The target was a cyclophilin-like domain-containing protein with the sequence: MNIRLTLNGHHVAATLNDSPTARDFAAQLPLTLSLRDFNQAEKIADLPRKLSTSGAPEGADQEVGDLAYYAPWNQLATYYRDAPYAVGLVPLGHMADGGAEQLATADEITIEAAP

The starting binder was a nanobody, numbered sequentially along its chain: EVQLVESGGGLVQAGGSLRLFCAASGFTSRIYIAAWLRQAPGKRREWVAMISSGGKTNYADSVKDRFTISRDNAKNTVSLQMNSLKPEDTAIYFCAADDDEGSLRIDDYAHWGQGTQVTVSS

Predicted structure:
């Protein structure tokens, strides 16, 4: 599923995967969320409601540009650097090139379905 | 310094209940944020439930509405009430905790118990 992010006033294309968690995330769109930095590798934002983790792996590791859900704290996690495996982390999708650069300095993210 | 000790595990029939306890001990210890995780034979460890210092809770979908995490600050304990148990709940259950809420993922929590076995027979 194609979505559009807005970071620092710039539009960034992204793709959600076909998981139940990603579909549940898409059902909440559009969202505008406050970002905060975590471990100098990612930006995190609190989600308004919990997502399904049906069929999700026990955890995941992520790379630059990845979008993920951290189930224990009900957070969107977005990556501007590679990050190690985390229990409870569920892959959601990936941003197009250039998104990670915008993400590294962003304090807010707007997320919406793309045509 | 801080030690977490799980207790309350055992053998139970499907549909039954168990209550697990995680007790923190140590000279200056306090549980700020705590989680329960479990590991079934041949599988990776998965998170089960978490509770913050303010009492905010969250659960894995596989246990939602069957398990309840709670805390007793006076006793410095965290517990996991497990109802409607299923054979797939069979695992070693671990308590993990930290005093730095929101700065760490569970994998980086400073304190881990040694685990308590839960076995659910059909």
């Amino acid at each position: 599923m194609n979505i559009r992010l807005t970071l620092n006033g710039h539009h960034v294309a992204a793709t959600l995967n076909d998981s139940p968690t990603a579909r549940d995330f898409a059902a909440q769109l559009p969202l505008t969320l406050s970002l905060r930095d975590f471990n100098q590798a990612e930006k995190i934002a609190d989600l308004p409601r919990k997502l399904s983790t049906s069929g999700a792996p026990e955890g995941a590791d992520q790379e630059v540009g990845d979008l993920a859900y951290y189930a224990p704290w009900n957070q969107l996690a977005t990556y501007y650097r590679d990050a190690p495996y985390a229990v409870g982390l569920v892959p959601l999708g990936h941003m197009a090139d250039g998104g990670a650069e915008q993400l590294a300095t962003a304090d807010e993210i707007t997320i919406e379905a793309a045509p | 310094e801080v030690q977490l000790v799980e207790s309350g595990g055992g053998l139970v029939q499907a549909g039954g209940s168990l209550r697990l306890f995680c007790a923190a001990s140590g000279f200056t210890s306090r549980i700020y944020i705590a989680a329960w995780l479990r590991q079934a034979p041949g599988k990776r460890r998965e998170w089960v439930a978490m509770i913050s210092s303010g009492g905010k809770t969250n659960y894995a979908d596989s246990v939602k509405d069957r398990f309840t995490i709670s805390r007793d600050n006076a006793k410095n304990t965290v517990s996991l009430q497990m109802n409607s148990l299923k054979p797939e709940d069979t695992a070693i259950y671990f308590c993990a905790a930290d005093d730095d809420e929101g700065s760490l993922r569970i994998d980086d929590y400073a304190h881990w118990g040694q685990g308590t076995q839960v076995t659910v027979s059909s």

All structures and effects described here were computed rather than measured, and may not reflect real binding.

Step 1 introduced D107I into the binder's CDR3 loop. Asp107 had rested against target Ala86 and Val87 and formed a hydrogen bond to the Val87 backbone. The predicted effect of D107I was weaker binding, and the starting design remained the incumbent, the best design so far. The variant could not be placed reliably on the target, so its contacts were unknown. An isoleucine side chain cannot accept a hydrogen bond, which may account for the decline.

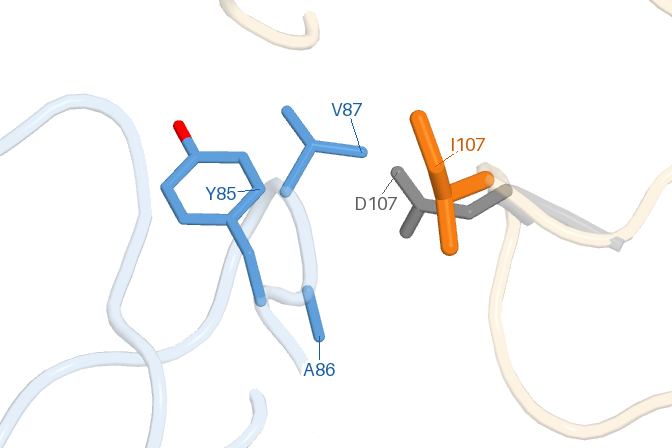
D107I beside target Tyr85, Ala86 and Val87, with the old side chain in gray, the new one in orange and target residues in blue. Each close-up shows one of several predicted models, with close polar atoms joined by dashes; the text counts only contacts that most of the models share.

Step 2 tested R105L, also in CDR3. Arg105 had lain against target Phe38 and Tyr70 while forming a salt bridge with target Glu42. The binder with R105L was predicted to underperform the incumbent by a wide margin, and no dependable bound arrangement emerged. Leucine offered hydrocarbon surface for the aromatic rings, but probably lacked both the reach and the charge that this site favored.

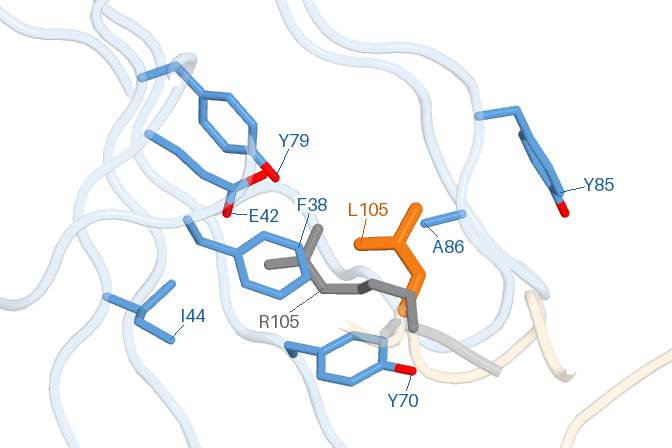
R105L overlaid on the incumbent's pose, near target Phe38, Glu42 and Tyr70.

Step 3 moved to CDR2 with N58T. Asn58 had both touched and hydrogen-bonded to target Lys50, and had also bonded to the backbone of target Ala71 and Pro72. N58T was expected to give a far poorer binder than the incumbent. Its position on the target was uncertain. Threonine is polar, but its short, branched side chain probably could not reproduce the bonds of an amide, which donates and accepts through separate atoms.

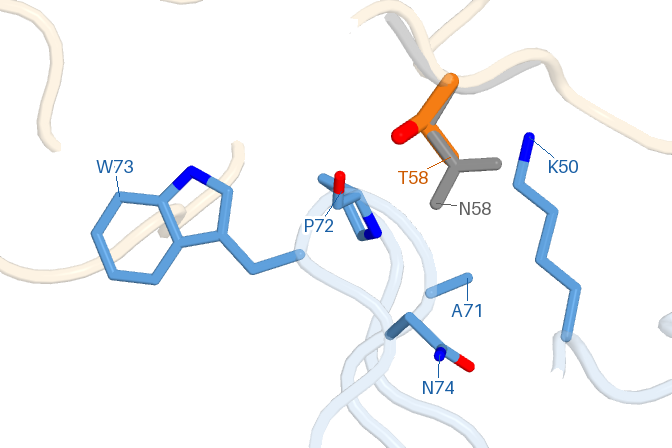
N58T overlaid on the incumbent's pose, near target Lys50, Ala71 and Pro72.

Step 4 made S103W in CDR3, where the small Ser103 had only grazed target Phe38. Predicted affinity for S103W was essentially unaltered, and the mutation was not retained. The tryptophan lay against target Phe38, Ile44 and Gln75. The site evidently had room for a large ring, but covering more surface was apparently not enough to bring a benefit.

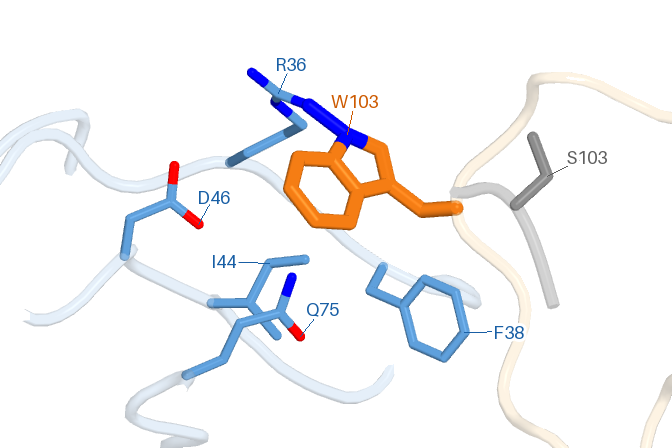
S103W with target Arg36, Phe38, Ile44 and Gln75.

Step 5 examined M50F in CDR2. Met50 had sat against target Pro72 and Trp73. For the M50F variant, modelled binding persisted about unchanged, so methionine stayed. Phe50 touched target Trp73 but no longer Pro72, and Trp73 gained a contact with binder Arg105 while losing one with binder Ile33. The ring seemed to redistribute the nonpolar packing without improving it overall.

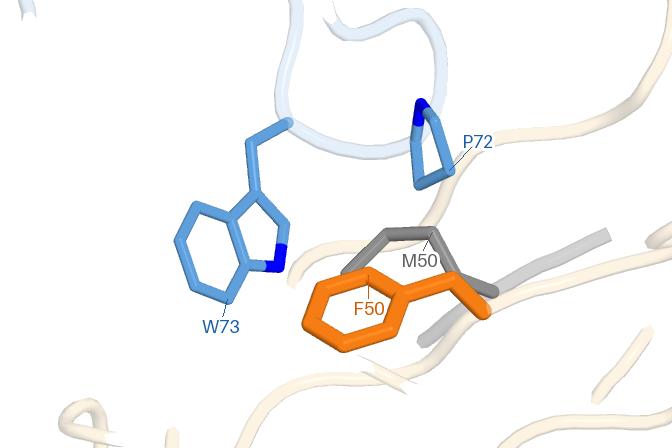
M50F with target Pro72 and Trp73.

Step 6 returned to binder Ser103, with its marginal contact to target Phe38, and introduced S103D. The predicted effect was stronger binding, and this variant became the incumbent. Asp103 formed a salt bridge with target Arg36 and settled against Phe38 and Ile44. Because tryptophan had reached the same two hydrophobic residues without benefit, the charge pairing was the likeliest source of the gain.

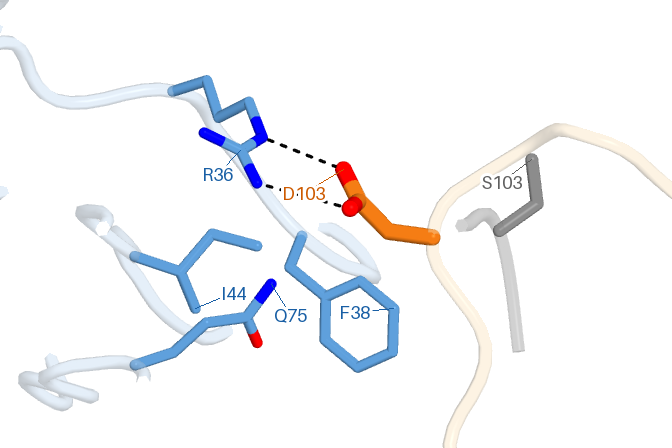
S103D with target Arg36, Phe38, Ile44 and Gln75.

Step 7 added M50Q to the design carrying S103D, replacing the methionine that contacted target Pro72 and Trp73. The binder with M50Q fell far short of the incumbent in predicted binding and yielded no trustworthy model of the complex. Glutamine is close to methionine in length, so polarity was the probable cause. An amide gives up favorable bonds to water when it is buried against nonpolar rings.

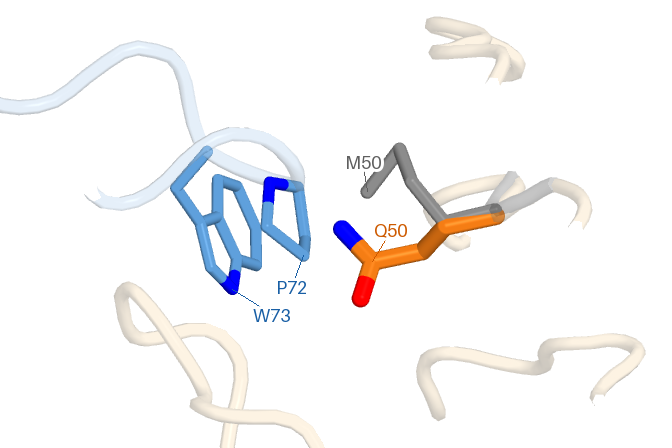
M50Q overlaid on the incumbent's pose, beside target Pro72 and Trp73.

Step 8 tested R105I, removing the binder arginine that paired with target Glu42 and leaned on Phe38 and Tyr70. The expected result was a much poorer binder than the incumbent. No reliable contacts could be assigned. Isoleucine branches closer to the backbone than leucine but is likewise uncharged, and their similar outcomes suggested that losing arginine mattered more than the shape of its replacement.

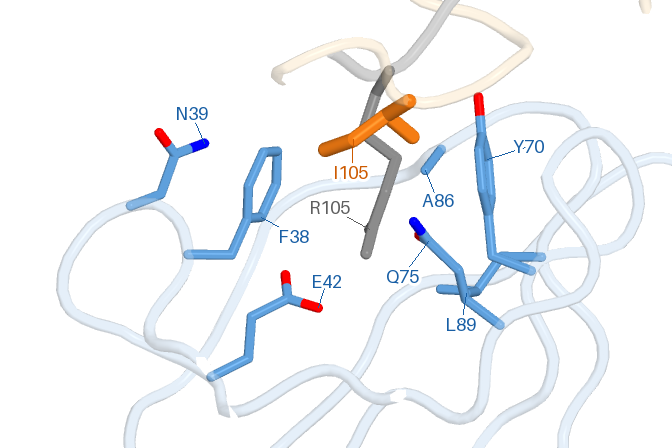
R105I overlaid on the incumbent's pose, near target Phe38, Glu42 and Tyr70.

Step 9 repeated R105L, now alongside binder Asp103, again replacing the side chain that engaged target Phe38, Glu42 and Tyr70. Computed affinity for R105L was severely compromised, and the binder's placement was once more unresolved. The added salt bridge to target Arg36 apparently could not stand in for the interactions of binder Arg105.

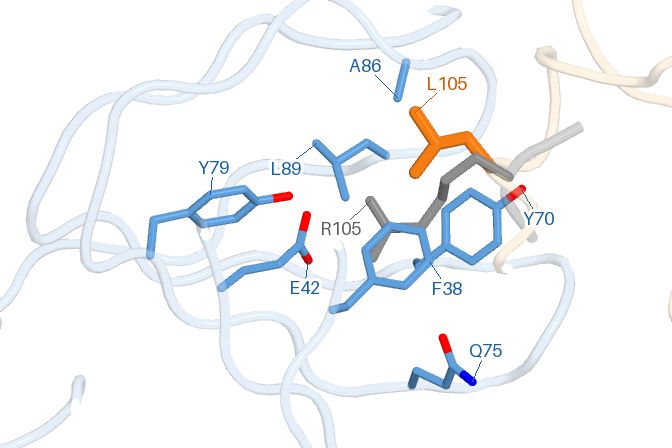
R105L overlaid on the incumbent's pose, with target Phe38, Glu42, Tyr70 and Gln75.

Step 10 introduced N58I at the binder asparagine that hydrogen-bonded to target Lys50 and to the backbone of Ala71 and Pro72. For the N58I variant, predicted binding deteriorated sharply, with no well-defined binding mode. Isoleucine has no polar group to satisfy those partners. Together with the threonine result, this pointed to a need for the particular hydrogen-bonding geometry of asparagine, although the branching shared by both replacements may also have fitted badly.

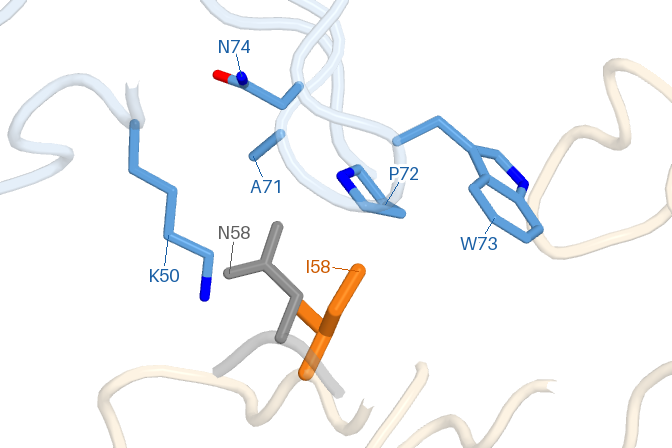
N58I with target Lys50, Ala71, Pro72 and Trp73.

Step 11 made M50L, again altering the binder side chain that lay against target Pro72 and Trp73. The expected effect of M50L was stronger binding, and it joined S103D in the incumbent. Leu50 kept only the Pro72 contact. Elsewhere, binder Asn58 stopped packing against target Lys50, and binder Asp61 lost a hydrogen bond to the backbone of target Ser54. These losses did not explain the gain. Possibly leucine, nonpolar like methionine but less flexible, cost less to hold in place.

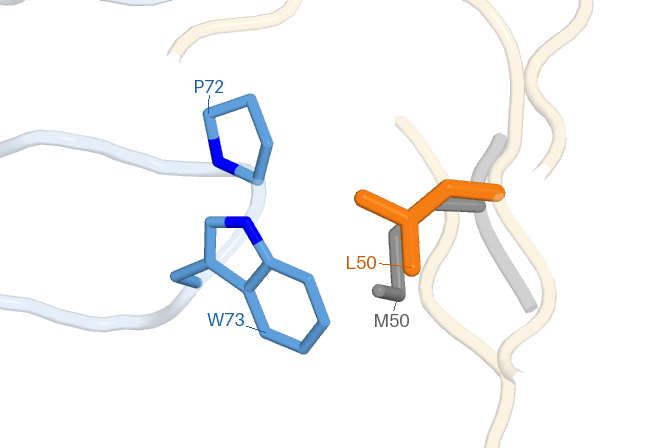
M50L with target Pro72 and Trp73.

Step 12 tested Y109F in CDR3, deleting the hydroxyl of a tyrosine that had only brushed target Trp73. The binder with Y109F was predicted to outbind the incumbent, and the mutation was carried forward with S103D and M50L. Phe109 made no persistent contact with the target, but binder Leu50 now reached target Trp73. The benefit was therefore probably indirect, perhaps arising from a small adjustment in how the binder's own side chains fitted together near that tryptophan.

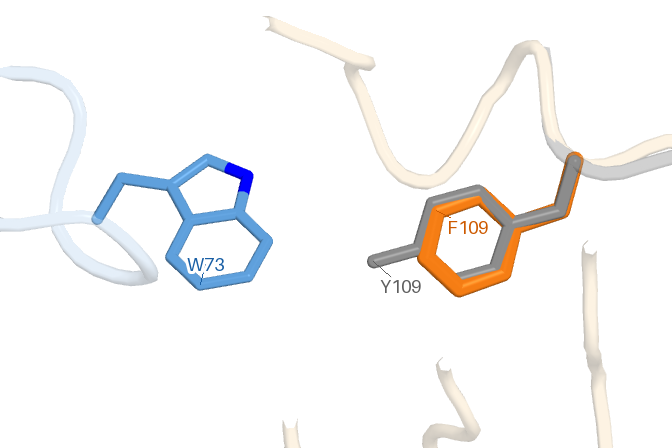
Y109F with target Trp73.

Step 13 placed D107Y in the new incumbent, where Asp107 still contacted target Ala86 and Val87 and bonded to the Val87 backbone. D107Y gave what was predicted to be a far poorer binder. Tyr107 lay against target Tyr85 and Val87, but the Ala86 contact and the hydrogen bond were gone. An aromatic contact seemed a poor exchange for a short polar link, and the bulk of the ring may have added to the cost.

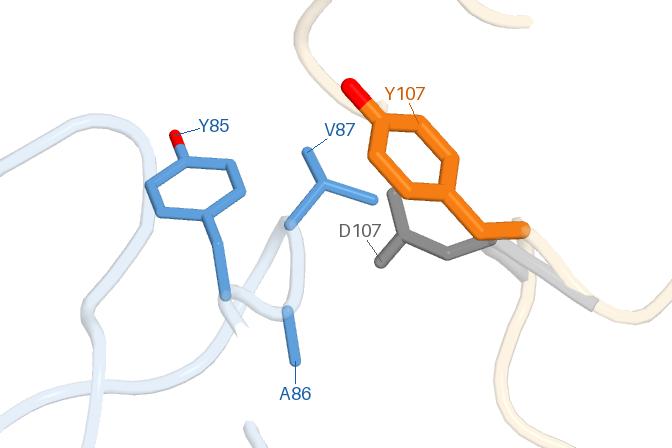
D107Y with target Tyr85, Ala86 and Val87.

Step 14 examined I106L in CDR3. Ile106 had touched target Pro72 and Val87, while its backbone hydrogen-bonded to target Tyr70. Modelled affinity for I106L was about the same, and isoleucine was kept. Leu106 preserved all of these interactions. The tolerance was consistent with a hydrogen bond made by the main chain and a hydrophobic site that either isomer could fill.

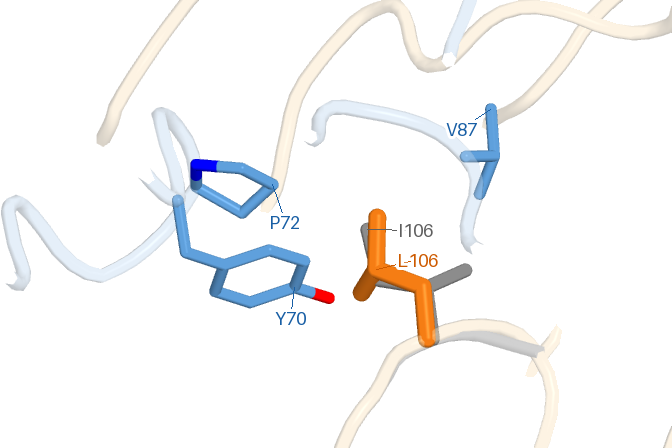
I106L with target Tyr70, Pro72 and Val87.

Step 15 introduced D108I at a CDR3 aspartate that had made only glancing contact with target Asn39. For the D108I variant, computed binding deteriorated, and the incumbent stood. Ile108 had no consistent partner on the target, so direct contacts offered little explanation. The aspartate may have helped to shape the loop, or may simply have suited a position facing water.

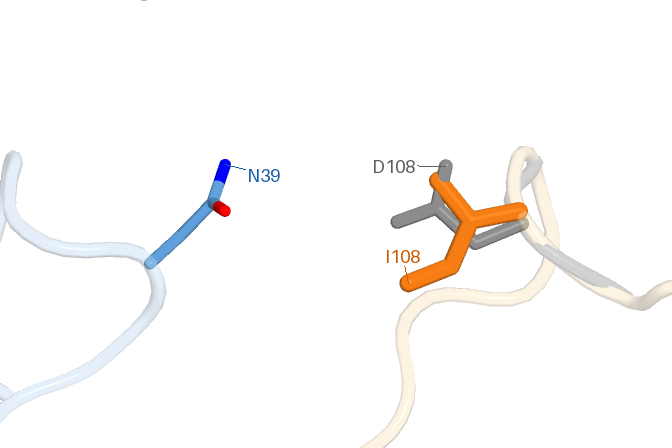
D108I with target Asn39.

Step 16 tested D107V, putting a compact nonpolar group in place of the binder aspartate that touched target Ala86 and Val87 and bonded to the latter's backbone. The predicted effect of D107V was weaker binding. Val107 retained only the Ala86 contact, and binder Leu50 lost its contact with target Pro72. Since valine is close to aspartate in size, the missing polar group was a more plausible cause than crowding.

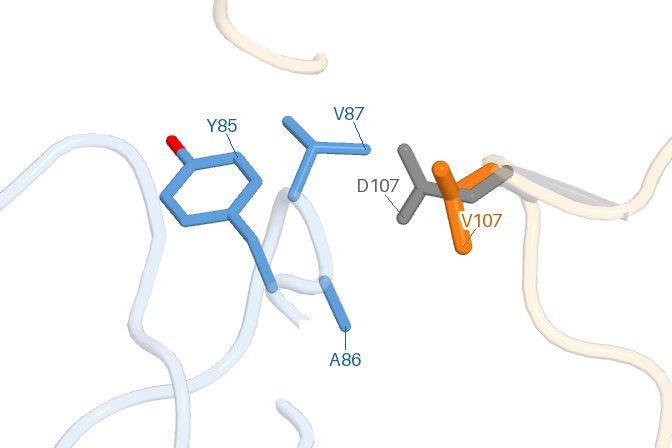
D107V with target Tyr85, Ala86 and Val87.

Step 17 made D107M at the same binder aspartate, beside target Ala86 and Val87. The binder with D107M was expected to underperform the incumbent. Met107 touched target Val87 without hydrogen-bonding to it, and binder Leu37 and Ile106 both lost their contacts with that valine. This suggested that the aspartate's bond also helped to keep neighboring hydrophobic side chains seated on the target.

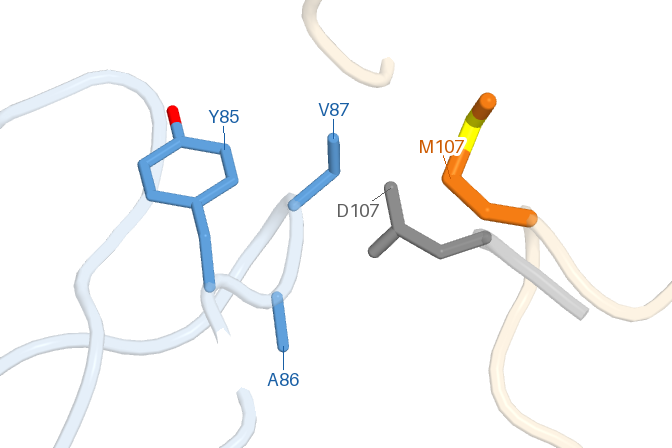
D107M with target Tyr85, Ala86 and Val87.

Step 18 introduced D107W, substituting the largest side chain for the binder aspartate that engaged target Ala86 and Val87. D107W was predicted to yield a much poorer binder than the incumbent. Trp107 contacted only target Val87 and made no bond to its backbone. Both aromatic replacements had thus fared worse than isoleucine, valine or methionine, consistent with a penalty for bulk on top of the lost hydrogen bond.

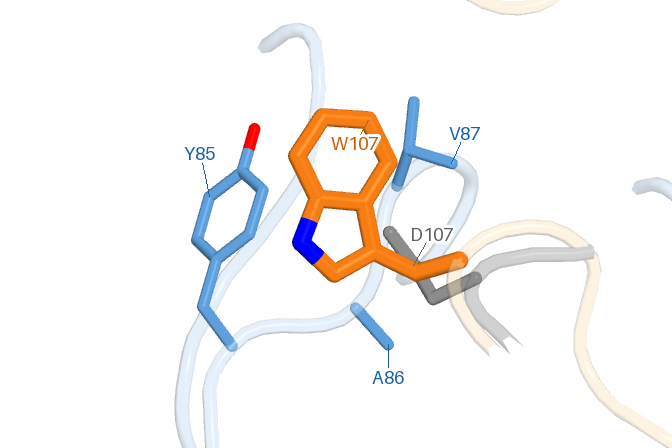
D107W with target Tyr85, Ala86 and Val87.

Step 19 reversed a charge with R105E, at the binder arginine that lay along target Phe38 and Tyr70 and paired with Glu42. Predicted affinity for R105E was heavily compromised, and the variant could not be positioned with any certainty. Glutamate would probably be repelled by target Glu42. The neutral replacements had also caused large declines, however, so the loss of the long, positively charged side chain may have been enough by itself.

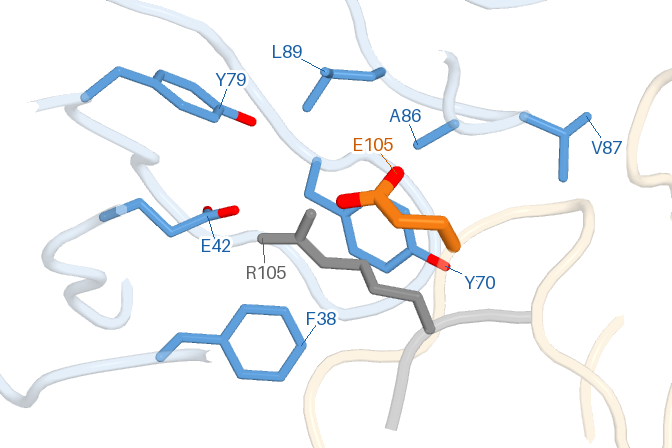
R105E overlaid on the incumbent's pose, near target Phe38, Glu42 and Tyr70.

The best design overall carried M50L+S103D+Y109F. It was predicted to bind far better than the starting nanobody, and its interface was modelled with moderate confidence.

Its sequence was: EVQLVESGGGLVQAGGSLRLFCAASGFTSRIYIAAWLRQAPGKRREWVALISSGGKTNYADSVKDRFTISRDNAKNTVSLQMNSLKPEDTAIYFCAADDDEGDLRIDDFAHWGQGTQVTVSS

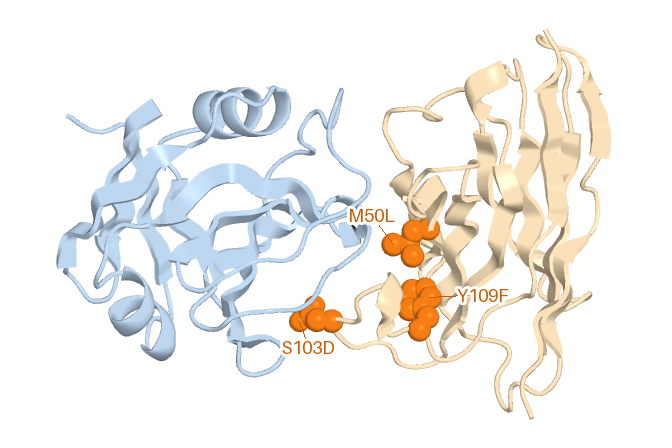
The whole final complex, with the target in pale blue, the binder in pale orange and the side chains that differ from the start as orange spheres.

Taken together, the predictions favored a binder that made specific polar interactions around a hydrophobic patch on the target. Three binder positions appeared to carry the interface and tolerated none of the replacements tried. Position 105 favored arginine, long enough to lie on target Phe38 and Tyr70 while pairing with Glu42. Position 58 favored asparagine, bonded to target Lys50 and the backbone of Ala71 and Pro72. Position 107 favored aspartate, a small acceptor for the target Val87 backbone, although no other small polar residue was tested there. An acidic side chain at binder position 103 added a useful pairing with target Arg36.

Against target Pro72, Trp73 and Val87, the predictions favored medium-sized nonpolar side chains on the binder: leucine at position 50 and either isoleucine or leucine at 106, with phenylalanine at 109 apparently helping indirectly. They argued against a polar amide at 50, threonine or isoleucine at 58, aliphatic or acidic residues at 105, hydrophobic and especially aromatic residues at 107, and isoleucine at 108. Larger rings at 50 and 103 brought no predicted advantage, so matching the target's charges and backbone groups appeared to count for more than added bulk.